The target is a putative RNA-binding protein from unclassified Candidatus Methanoperedenaceae.

Target sequence: MIGENENLNTSPANQEEMCELKTILVDGERRETLMENTIRIRITGDRIELTDILGERKITDGKIKEINITRQEAIIVK

Starting antibody Fv, with heavy and light chains each numbered sequentially: VH: EVQLLESGGGLVQPGGSLRLSCAASGFTLSRYASSWVRQAPGKGLEWVSVIAYGENLTYYADSVKGRFTISRDNSKNTLYLQMNSLRAEDTAVYYCTTWVLSDYEPDKEYWGQGTLVTVSS VL: DIVMTQSPLSLPVTPGEPASISCRSSQSAQDRYGINSFDWYLQKPGQSPQLLIYLVSNRDSGVPDRFSGSGSGTDFTLKISRVEAEDVGVYYCMQNRNGLSTFGQGTKLEIK

Folding the sequences together gives this model.
């Protein structure tokens, strides 16, 4: 969403608000959706922790390549 | 200080209804998924229900599906469990729990102290 | 229905000795992305449950490093390298799958 942005065309700005993101893992030629409704991505070195709207968690290694709020996507590369 | 406080337990007849409340303080409940977990006296833990962040997506254990409804009132920062058509096997201590995400401290799963529901004639 | 079977159900341990608890699930904890959503909880006497290990092997904040978790798919293990008096309580495994959670029946750890 924000900092200065918006979710799915209707979000007003200005809160501690977590946007839902599709988190996609790219590993060479492979492209896989790792999590459909990500509400938090925490990065510690190469470790990436994901939490979804149900509180389910996933951990992967990699780097964030792109976060696109308009498409609600986060791209992780290995 | 983050706290979760359940209330609304008590003695109820089979077939009766009861609404449990879980008041959250120290964080905004609607920003996270929240669950109810129960524990029959002297028994183990049994997950009951979860409500997601945002979209009112909810899931229920088969044992309570159709009888229990999880909900949240954001203006009161409170989670609810509406329990209808109660049965003896619903007798348990009911806990609410929430995984709270933190900016600068470790994330933490908080549990309330529990509220006892006794279903007995 | 998913069934989580813990072994042993009762575990008396001499202080300072290791302990090991097994949990077997009737369905794989591994999701379609290869992630095992499998946790361990501890309920100390008179207390609410608390998270101990999440995602198989990750210790929750404040959990001593004598606790470790391992496993995948249907078979998981919690180990305590040296049991201390504060470790008494009931240990539960838990599997989360597509928003549905299932606990094991519990293992009561006691100091003898």
């Amino acid at each position: 969403m924000i900092g200065e942005n918006e979710n799915l065309n209707t979000s007003p700005a200005n809160q501690e608000e977590m946007c839902e993101l599709k988190t996609i893992l790219v590993d060479g030629e492979r492209r896989e959706t790792l999590m459909e409704n990500t509400i938090r991505i925490r990065i510690t070195g190469d470790r990436i922790e994901l939490t979804d709207i149900l509180g389910e968690r996933k951990i992967t290694d990699g780097k964030i390549k792109e976060i696109n709020i308009t498409r609600q996507e986060a791209i992780i590369v290995k | 200080e983050v706290q979760l406080l359940e209330s609304g337990g008590g003695l109820v007849q089979p077939g009766g209804s009861l609404r449990l409340s879980c008041a959250a303080s120290g964080f905004t409940l609607s920003r996270y998924a929240s669950s109810w977990v129960r524990q029959a006296p002297g028994k183990g833990l049994e997950w009951v229900s979860v409500i997601a962040y945002g979209e009112n997506l909810t899931y229920y254990a088969d044992s309570v599906k159709g009888r229990f409804t999880i909900s949240r009132d954001n203006s009161k920062n409170t989670l609810y469990l509406q329990m209808n058509s109660l049965r003896a096997e619903d007798t348990a201590v009911y806990y609410c729990t929430t995984w709270v995400l933190s900016d600068y401290e470790p994330d933490k799963e908080y549990w309330g102290q529990g509220t006892l529901v006794t279903v007995s004639s | 229905d998913i069934v989580m079977t813990q072994s042993p159900l009762s575990l008396p341990v001499t202080p300072g000795e290791p302990a090991s608890i097994s949990c077997r699930s009737s369905q794989s904890a591994q999701d379609r992305y290869g992630i095992n959503s499998f946790d361990w909880y501890l309920q100390k006497p008179g207390q609410s449950p608390q998270l101990l290990i999440y995602l198989v092997s990750n210790r929750d904040s404040g959990v001593p490093d004598r606790f470790s978790g391992s496993g995948s798919g249907t078979d998981f293990t919690l180990k305590i390298s040296r049991v201390e008096a504060e470790d008494v309580g009931v240990y539960y495994c838990m599997q989360n799958r597509n928003g549905l959670s299932t606990f094991g029946q519990g293992t009561k750890l006691e100091i003898k």

Every structure and every effect on binding described here is a computed prediction, not a measurement.

What happens with isoleucine in place of heavy Ala52, serine in place of heavy Tyr53 and glutamine in place of light Tyr54?

The modelled interaction gets much weaker, and the starting design remains the parent sequence. Originally, heavy Ala52 rests against target Ile53 and Leu54, heavy Tyr53 against target Ile39 and Ile53, and light Tyr54 against target Arg57. The variant cannot be placed reliably on the target, so its contacts are unknown and no single substitution can be blamed.

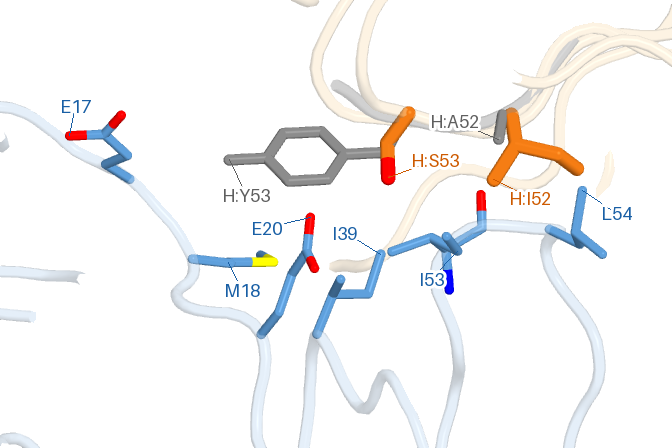
Heavy Ile52 and Ser53, overlaid on the parent's pose near target Ile39, Ile53 and Leu54, with old side chains gray, new ones orange and target residues blue. Dashes in these pictures mark polar contacts in a single prediction; only those that persist from model to model count as bonds in the text.

How does proline in place of heavy Arg31 fare?

It is expected to reduce affinity and is dropped. Either residue only grazes target Ile39, and heavy Ser102 even gains a backbone hydrogen bond to target Arg40, so the contacts do not explain the loss.

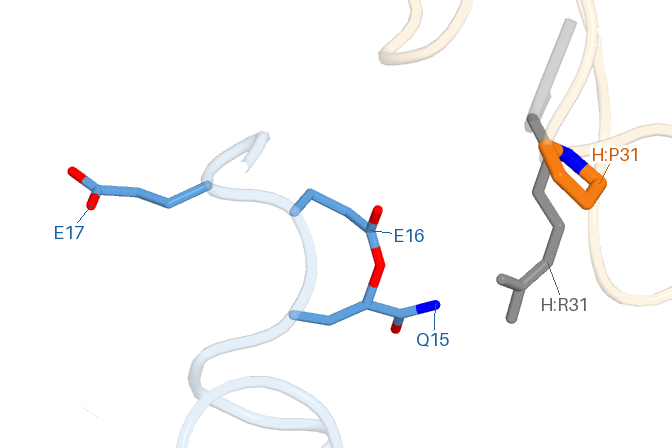
Proline in place of heavy Arg31, near target Gln15, Glu16 and Glu17.

What does alanine in place of heavy Tyr53 do?

It is expected to enhance affinity and joins the parent sequence. This CDR-H2 residue gives up target Ile39 but still touches target Ile53 and keeps their backbone hydrogen bond. The antibody shifts, and heavy Val50 and Ala52 lose their packing with target Leu54. A small side chain may let the loop settle more comfortably.

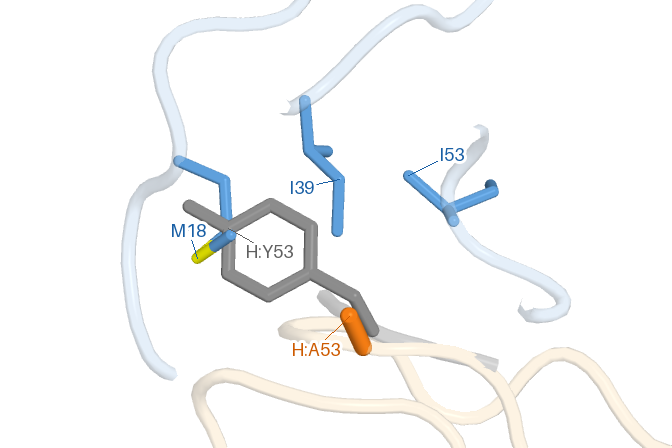
Alanine in place of heavy Tyr53, near target Met18, Ile39 and Ile53, with the old binder overlaid on the new pose.

What about glycine in place of light Ser37?

Predicted affinity is about the same, and serine stays. At this stage the CDR-L1 serine only brushes target Arg57, so there seems little to lose when glycine makes no lasting contact.

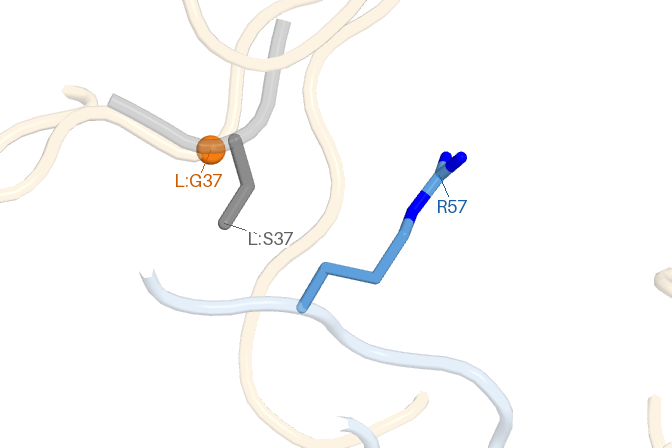
Glycine in place of light Ser37, near target Arg57.

What follows from methionine in place of heavy Asp103, glycine in place of light Asp39 and arginine in place of light Tyr54?

The modelled interaction gets weaker, and none is kept. Light Gly39 loses the aspartate's salt bridge to target Arg57. Light Arg54 pairs with target Glu49 but brings positive charge close to that same Arg57, plausibly an unfavorable trade. Heavy residue 103 hardly reaches target Arg42 in either form.

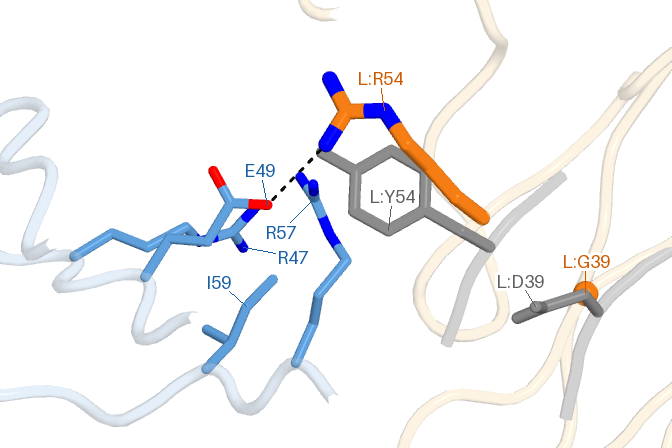
The substituted light Arg54 and Gly39, with target Arg47, Glu49, Arg57 and Ile59.

How does the design respond to leucine in place of heavy Ala33, tyrosine in place of heavy Glu55 and phenylalanine in place of heavy Ser102?

The combination is expected to reduce affinity sharply and is discarded. In the parent, heavy Ala33 touches target Leu54, heavy Glu55 lies near target Glu20, and heavy Ser102 makes backbone hydrogen bonds to target Arg40 and Arg42. The added bulk may not fit, but the variant has no dependable pose to show where.

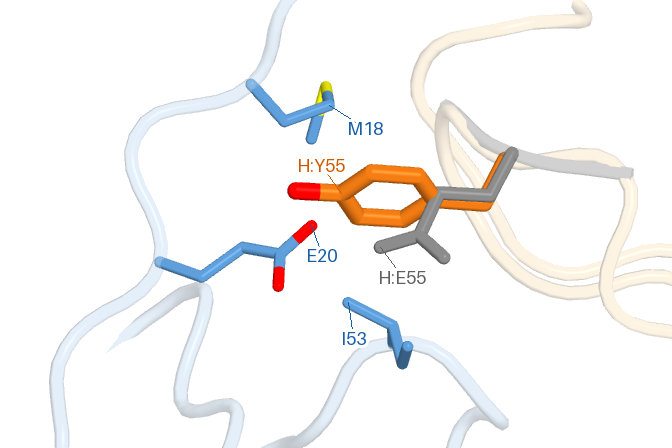
Tyrosine in place of heavy Glu55, overlaid on the parent's pose near target Met18, Glu20 and Ile53.

What comes of phenylalanine in place of heavy Ala53, serine in place of heavy Asn56 and glutamate in place of light Tyr54?

The modelled interaction gets far weaker, so the parent sequence stands. Heavy Phe53 reaches target Met18 and Ile39 as well as Ile53, while heavy Leu101 loses target Ile39. Light Glu54 and heavy Asp107 form salt bridges to target Arg57, and light Asp39 loses its own. Heavy residue 56 stays peripheral. A penalty for the ring would fit the earlier preference for alanine over tyrosine, though this variant does not isolate it.

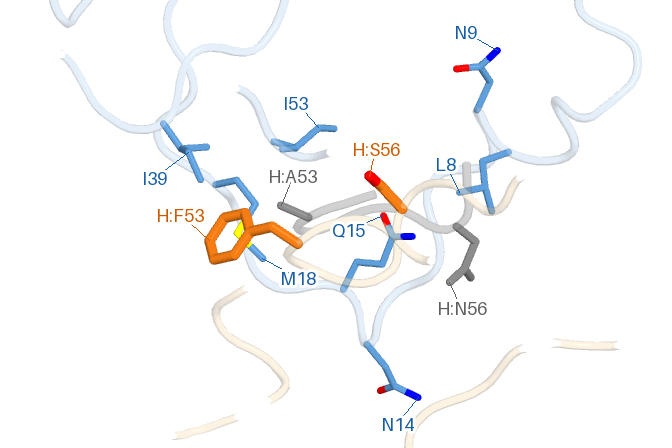
The substituted heavy Phe53 and Ser56, with target Asn14, Met18, Ile39 and Ile53.

And aspartate in place of heavy Ala33?

This is expected to reduce affinity greatly and is rejected. No reliable bound arrangement emerges. The alanine's methyl group lies against target Leu54, a hydrophobic setting where a carboxylate would be costly to bury. Taken with the earlier leucine variant, this suggests that the site needs something both small and nonpolar.

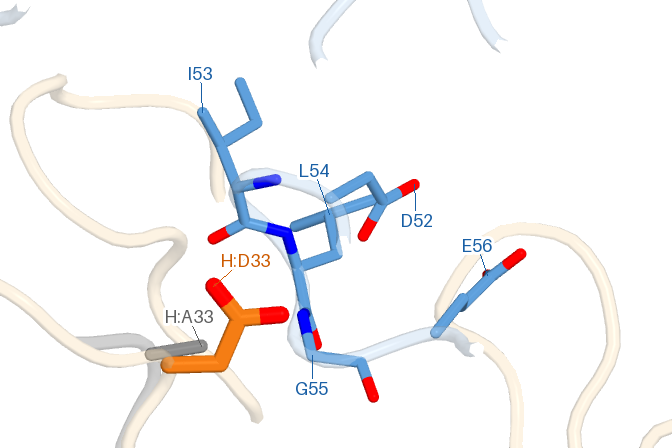
Aspartate in place of heavy Ala33, overlaid on the parent's pose near target Asp52, Leu54 and Glu56.

What is the effect of valine in place of light Gly34?

The modelled interaction gets stronger, and valine is carried forward. Where glycine has no steady partner, valine lies against target Leu34 and Lys58, probably supplying useful nonpolar contact. Its CDR-L1 neighbors adjust: light Asp31 loses its salt bridge to target Lys58, light Tyr33 leaves target Thr33 and Leu34 for Leu25, and light Arg32 meets target Arg30.

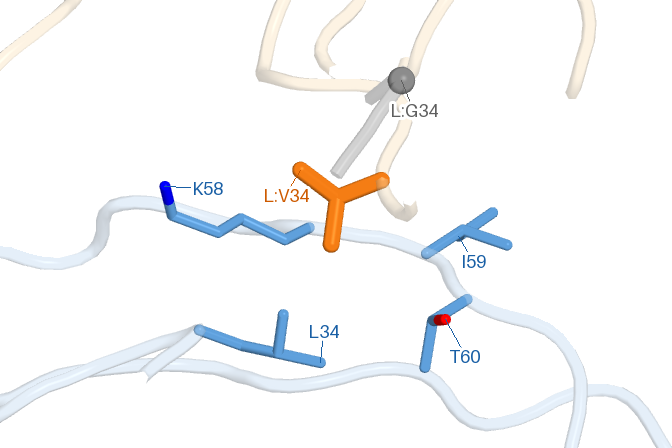
Valine in place of light Gly34, near target Leu34 and Lys58, with the old binder overlaid on the new pose.

What happens with arginine in place of heavy Glu55, tyrosine in place of heavy Trp99 and lysine in place of light Asn98?

Together they are expected to enhance affinity, and all enter the parent sequence. Heavy Arg55 turns a like-charge encounter with target Glu20 into a salt bridge. Heavy Tyr99 still leans on target Arg57 and adds a hydrogen bond to it. Light Lys98 keeps a backbone hydrogen bond to target Glu56, although light Gly99 loses its own. The charge reversal is an appealing explanation, but it is not tested alone.

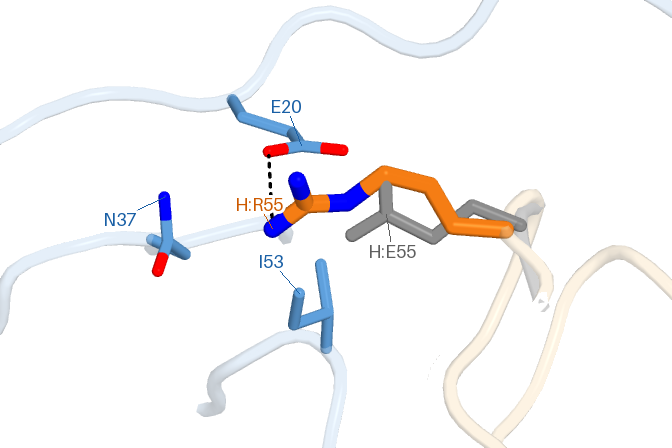
Arginine in place of heavy Glu55, near target Glu20, Asn37 and Ile53.

How do threonine in place of heavy Ser30, glycine in place of heavy Ala53 and serine in place of light Asp39 fare?

They are expected to reduce affinity and are left behind. Heavy Gly53 keeps its backbone hydrogen bond but loses alanine's packing against target Met18 and Ile53, and light Ser39 forfeits the salt bridge to target Arg57. These losses may outweigh new contacts from heavy Thr30 and Arg31 to target Glu16.

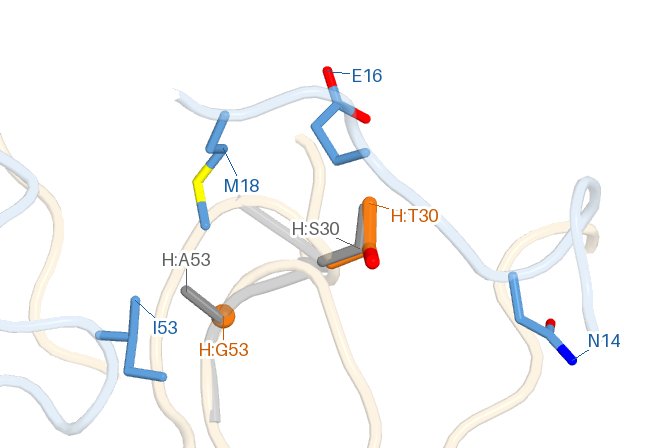
The substituted heavy Gly53 and Thr30, near target Glu16, Met18 and Ile53, with the old binder overlaid on the new pose.

What does glycine in place of heavy Ser102 do?

The modelled interaction holds about steady, and serine is retained. The hydrogen bond from this CDR-H3 position to target Arg42 uses the backbone, which glycine supplies too.

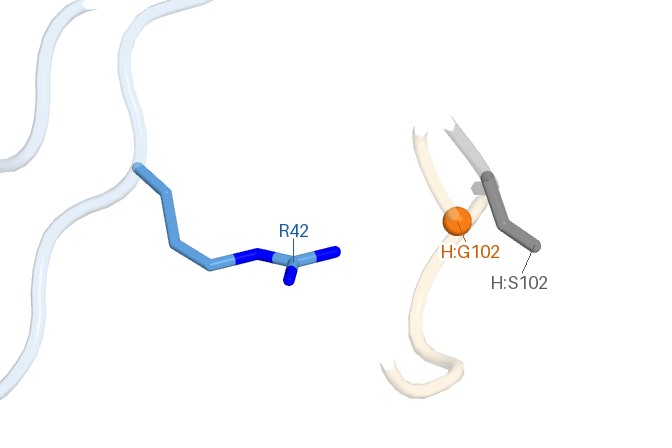
Glycine in place of heavy Ser102, near target Arg42.

What about phenylalanine in place of heavy Arg31, lysine in place of light Asn96 and glutamine in place of light Lys98?

Expected affinity scarcely moves, and the parent sequence stays. Heavy residue 31 remains at the fringe of the interface. In CDR-L3, residue 96 still touches target Glu56 and residue 98 keeps its backbone hydrogen bond there. The new lysine forms no salt bridge with that glutamate.

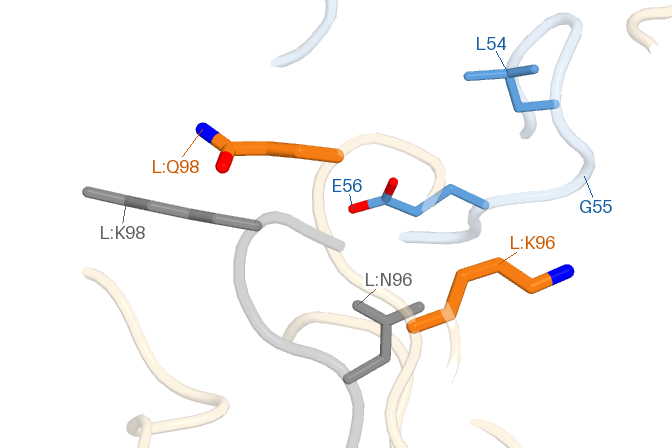
The substituted light Lys96 and Gln98, with target Leu54, Gly55 and Glu56.

What results from phenylalanine in place of heavy Leu101, valine in place of light Ile35 and isoleucine in place of light Asn58?

The modelled interaction is about as strong as before, and none is adopted. Heavy Phe101 covers target Ile39, Arg40 and Thr51 as leucine does, and light Val35 preserves the backbone pairing with target Ile59. Light Ile58 loses the hydrogen bond to target Arg47. Elsewhere, heavy Tyr99 gains a hydrogen bond to target Arg40 and heavy Ser102 loses its bond to target Arg42, so small effects may cancel.

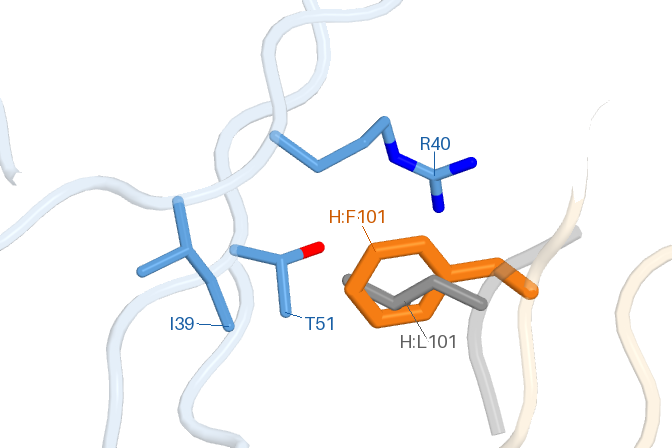
Phenylalanine in place of heavy Leu101, near target Ile39, Arg40 and Thr51.

How does the design respond to proline in place of heavy Ala52?

The modelled interaction gets weaker, so alanine stays. Both residues lie against target Ile53 and Leu54, leaving the result unexplained by contacts. Proline may constrain the CDR-H2 backbone unfavorably.

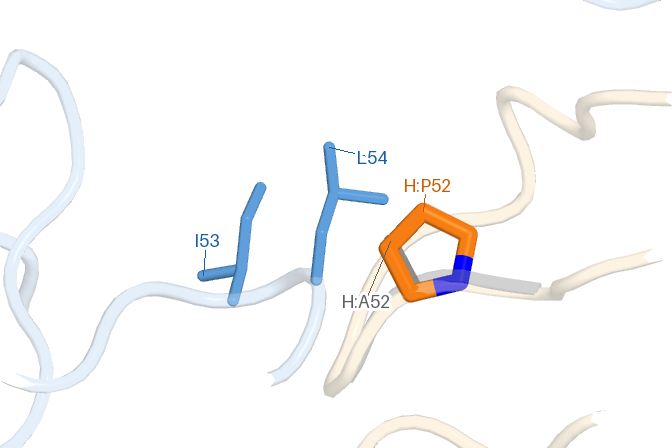
Proline in place of heavy Ala52, near target Ile53 and Leu54, with the old binder overlaid on the new pose.

What comes of asparagine in place of heavy Thr28, lysine in place of heavy Arg31 and asparagine in place of light Tyr54?

Predicted affinity is essentially unchanged, and the variant is set aside. In this parent, all three positions touch the target faintly or not at all, which may explain their tolerance. Heavy Tyr99 loses its hydrogen bond to target Arg57 without evident cost.

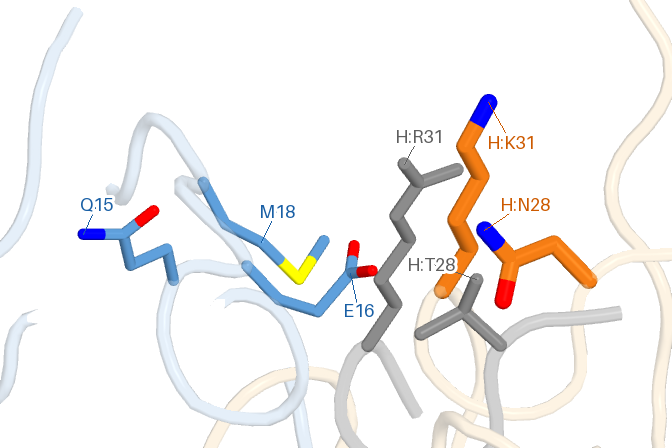
The substituted heavy Lys31 and Asn28, with target Gln15, Glu16 and Met18.

What follows from alanine in place of heavy Tyr99, valine in place of light Ile35 and threonine in place of light Ser37?

The modelled interaction stays much the same, and the parent sequence is kept. Light Val35 and Thr37 maintain backbone hydrogen bonds with target Ile59 and Arg57, respectively. Heavy Ala99 no longer reaches target Arg57, whose salt bridge passes from light Asp39 to heavy Asp107. The aromatic ring thus appears dispensable, at least in this combination.

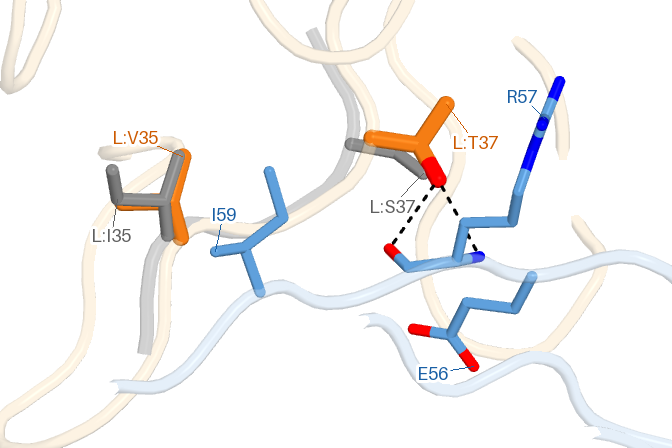
The substituted light Val35 and Thr37, with target Glu56, Arg57 and Ile59.

What is the effect of glutamine in place of light Arg32?

Little change in affinity is expected, and arginine remains. Glutamine replaces a like-charge contact with target Arg30 by a hydrogen bond, but surrenders the salt bridge to target Glu32. The gain and loss plausibly balance.

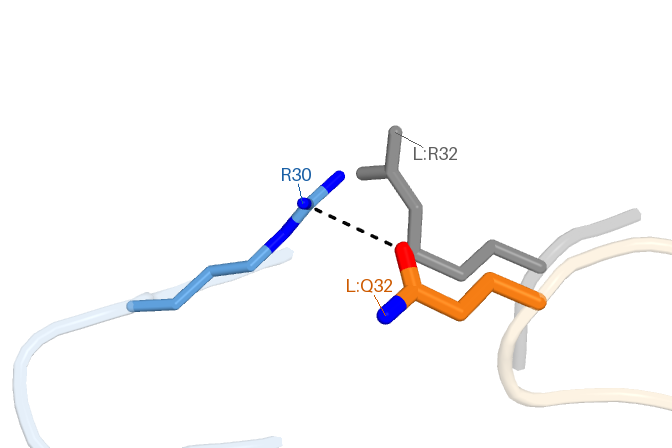
Glutamine in place of light Arg32, near target Arg30, with the old binder overlaid on the new pose.

Which design comes out best overall?

It carries heavy Ala53, Arg55 and Tyr99 with light Val34 and Lys98. Its modelled interaction is much stronger than that of the starting design, and its interface is predicted with confidence.

Final sequence: VH: EVQLLESGGGLVQPGGSLRLSCAASGFTLSRYASSWVRQAPGKGLEWVSVIAAGRNLTYYADSVKGRFTISRDNSKNTLYLQMNSLRAEDTAVYYCTTYVLSDYEPDKEYWGQGTLVTVSS VL: DIVMTQSPLSLPVTPGEPASISCRSSQSAQDRYVINSFDWYLQKPGQSPQLLIYLVSNRDSGVPDRFSGSGSGTDFTLKISRVEAEDVGVYYCMQNRKGLSTFGQGTKLEIK

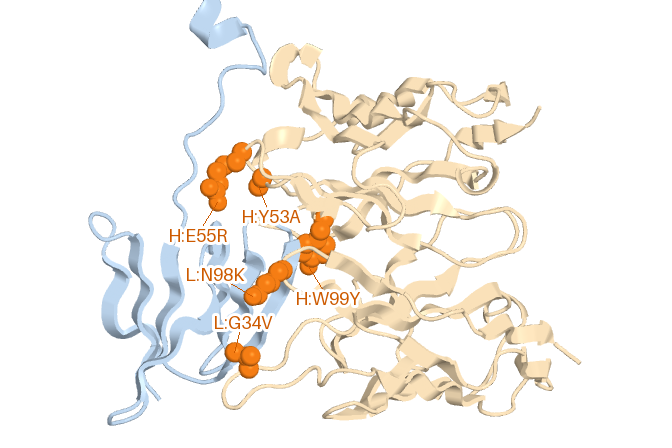
The whole final complex, with the target pale blue, the binder pale orange and side chains that differ from the start as orange spheres.

What does this target want from a binder?

The predictions favor a close, largely nonpolar fit around target Ile53 and Leu54, supplied by heavy Ala33, Val50, Ala52, Ala53, Leu57 and Tyr59. Alanine fares best among the residues tried at heavy 33, 52 and 53. Nearby, a positive side chain at heavy 55 complements target Glu20, though its support comes from a combined variant. Heavy Leu101 covers target Ile39, where phenylalanine also seems acceptable, and heavy Asp107 pairs with target Arg40 and Arg42.

On the light chain, the predictions favor valine at 34 against target Leu34 and Lys58, with backbone pairing from positions 35 and 37 to the target strand at Ile59 and Arg57. An acidic partner for target Arg57, here light Asp39, appears worth keeping, although it is only ever replaced alongside other residues. Heavy 102 and light 98, which bond through the backbone, allow some freedom of side chain.

The models argue against aspartate at heavy 33, proline at heavy 31 or 52, and tyrosine at heavy 53. Less certainly, because the evidence comes from combinations, they also disfavor extra bulk at heavy 33 or 52, phenylalanine or glycine at heavy 53, and added positive charge beside target Arg57.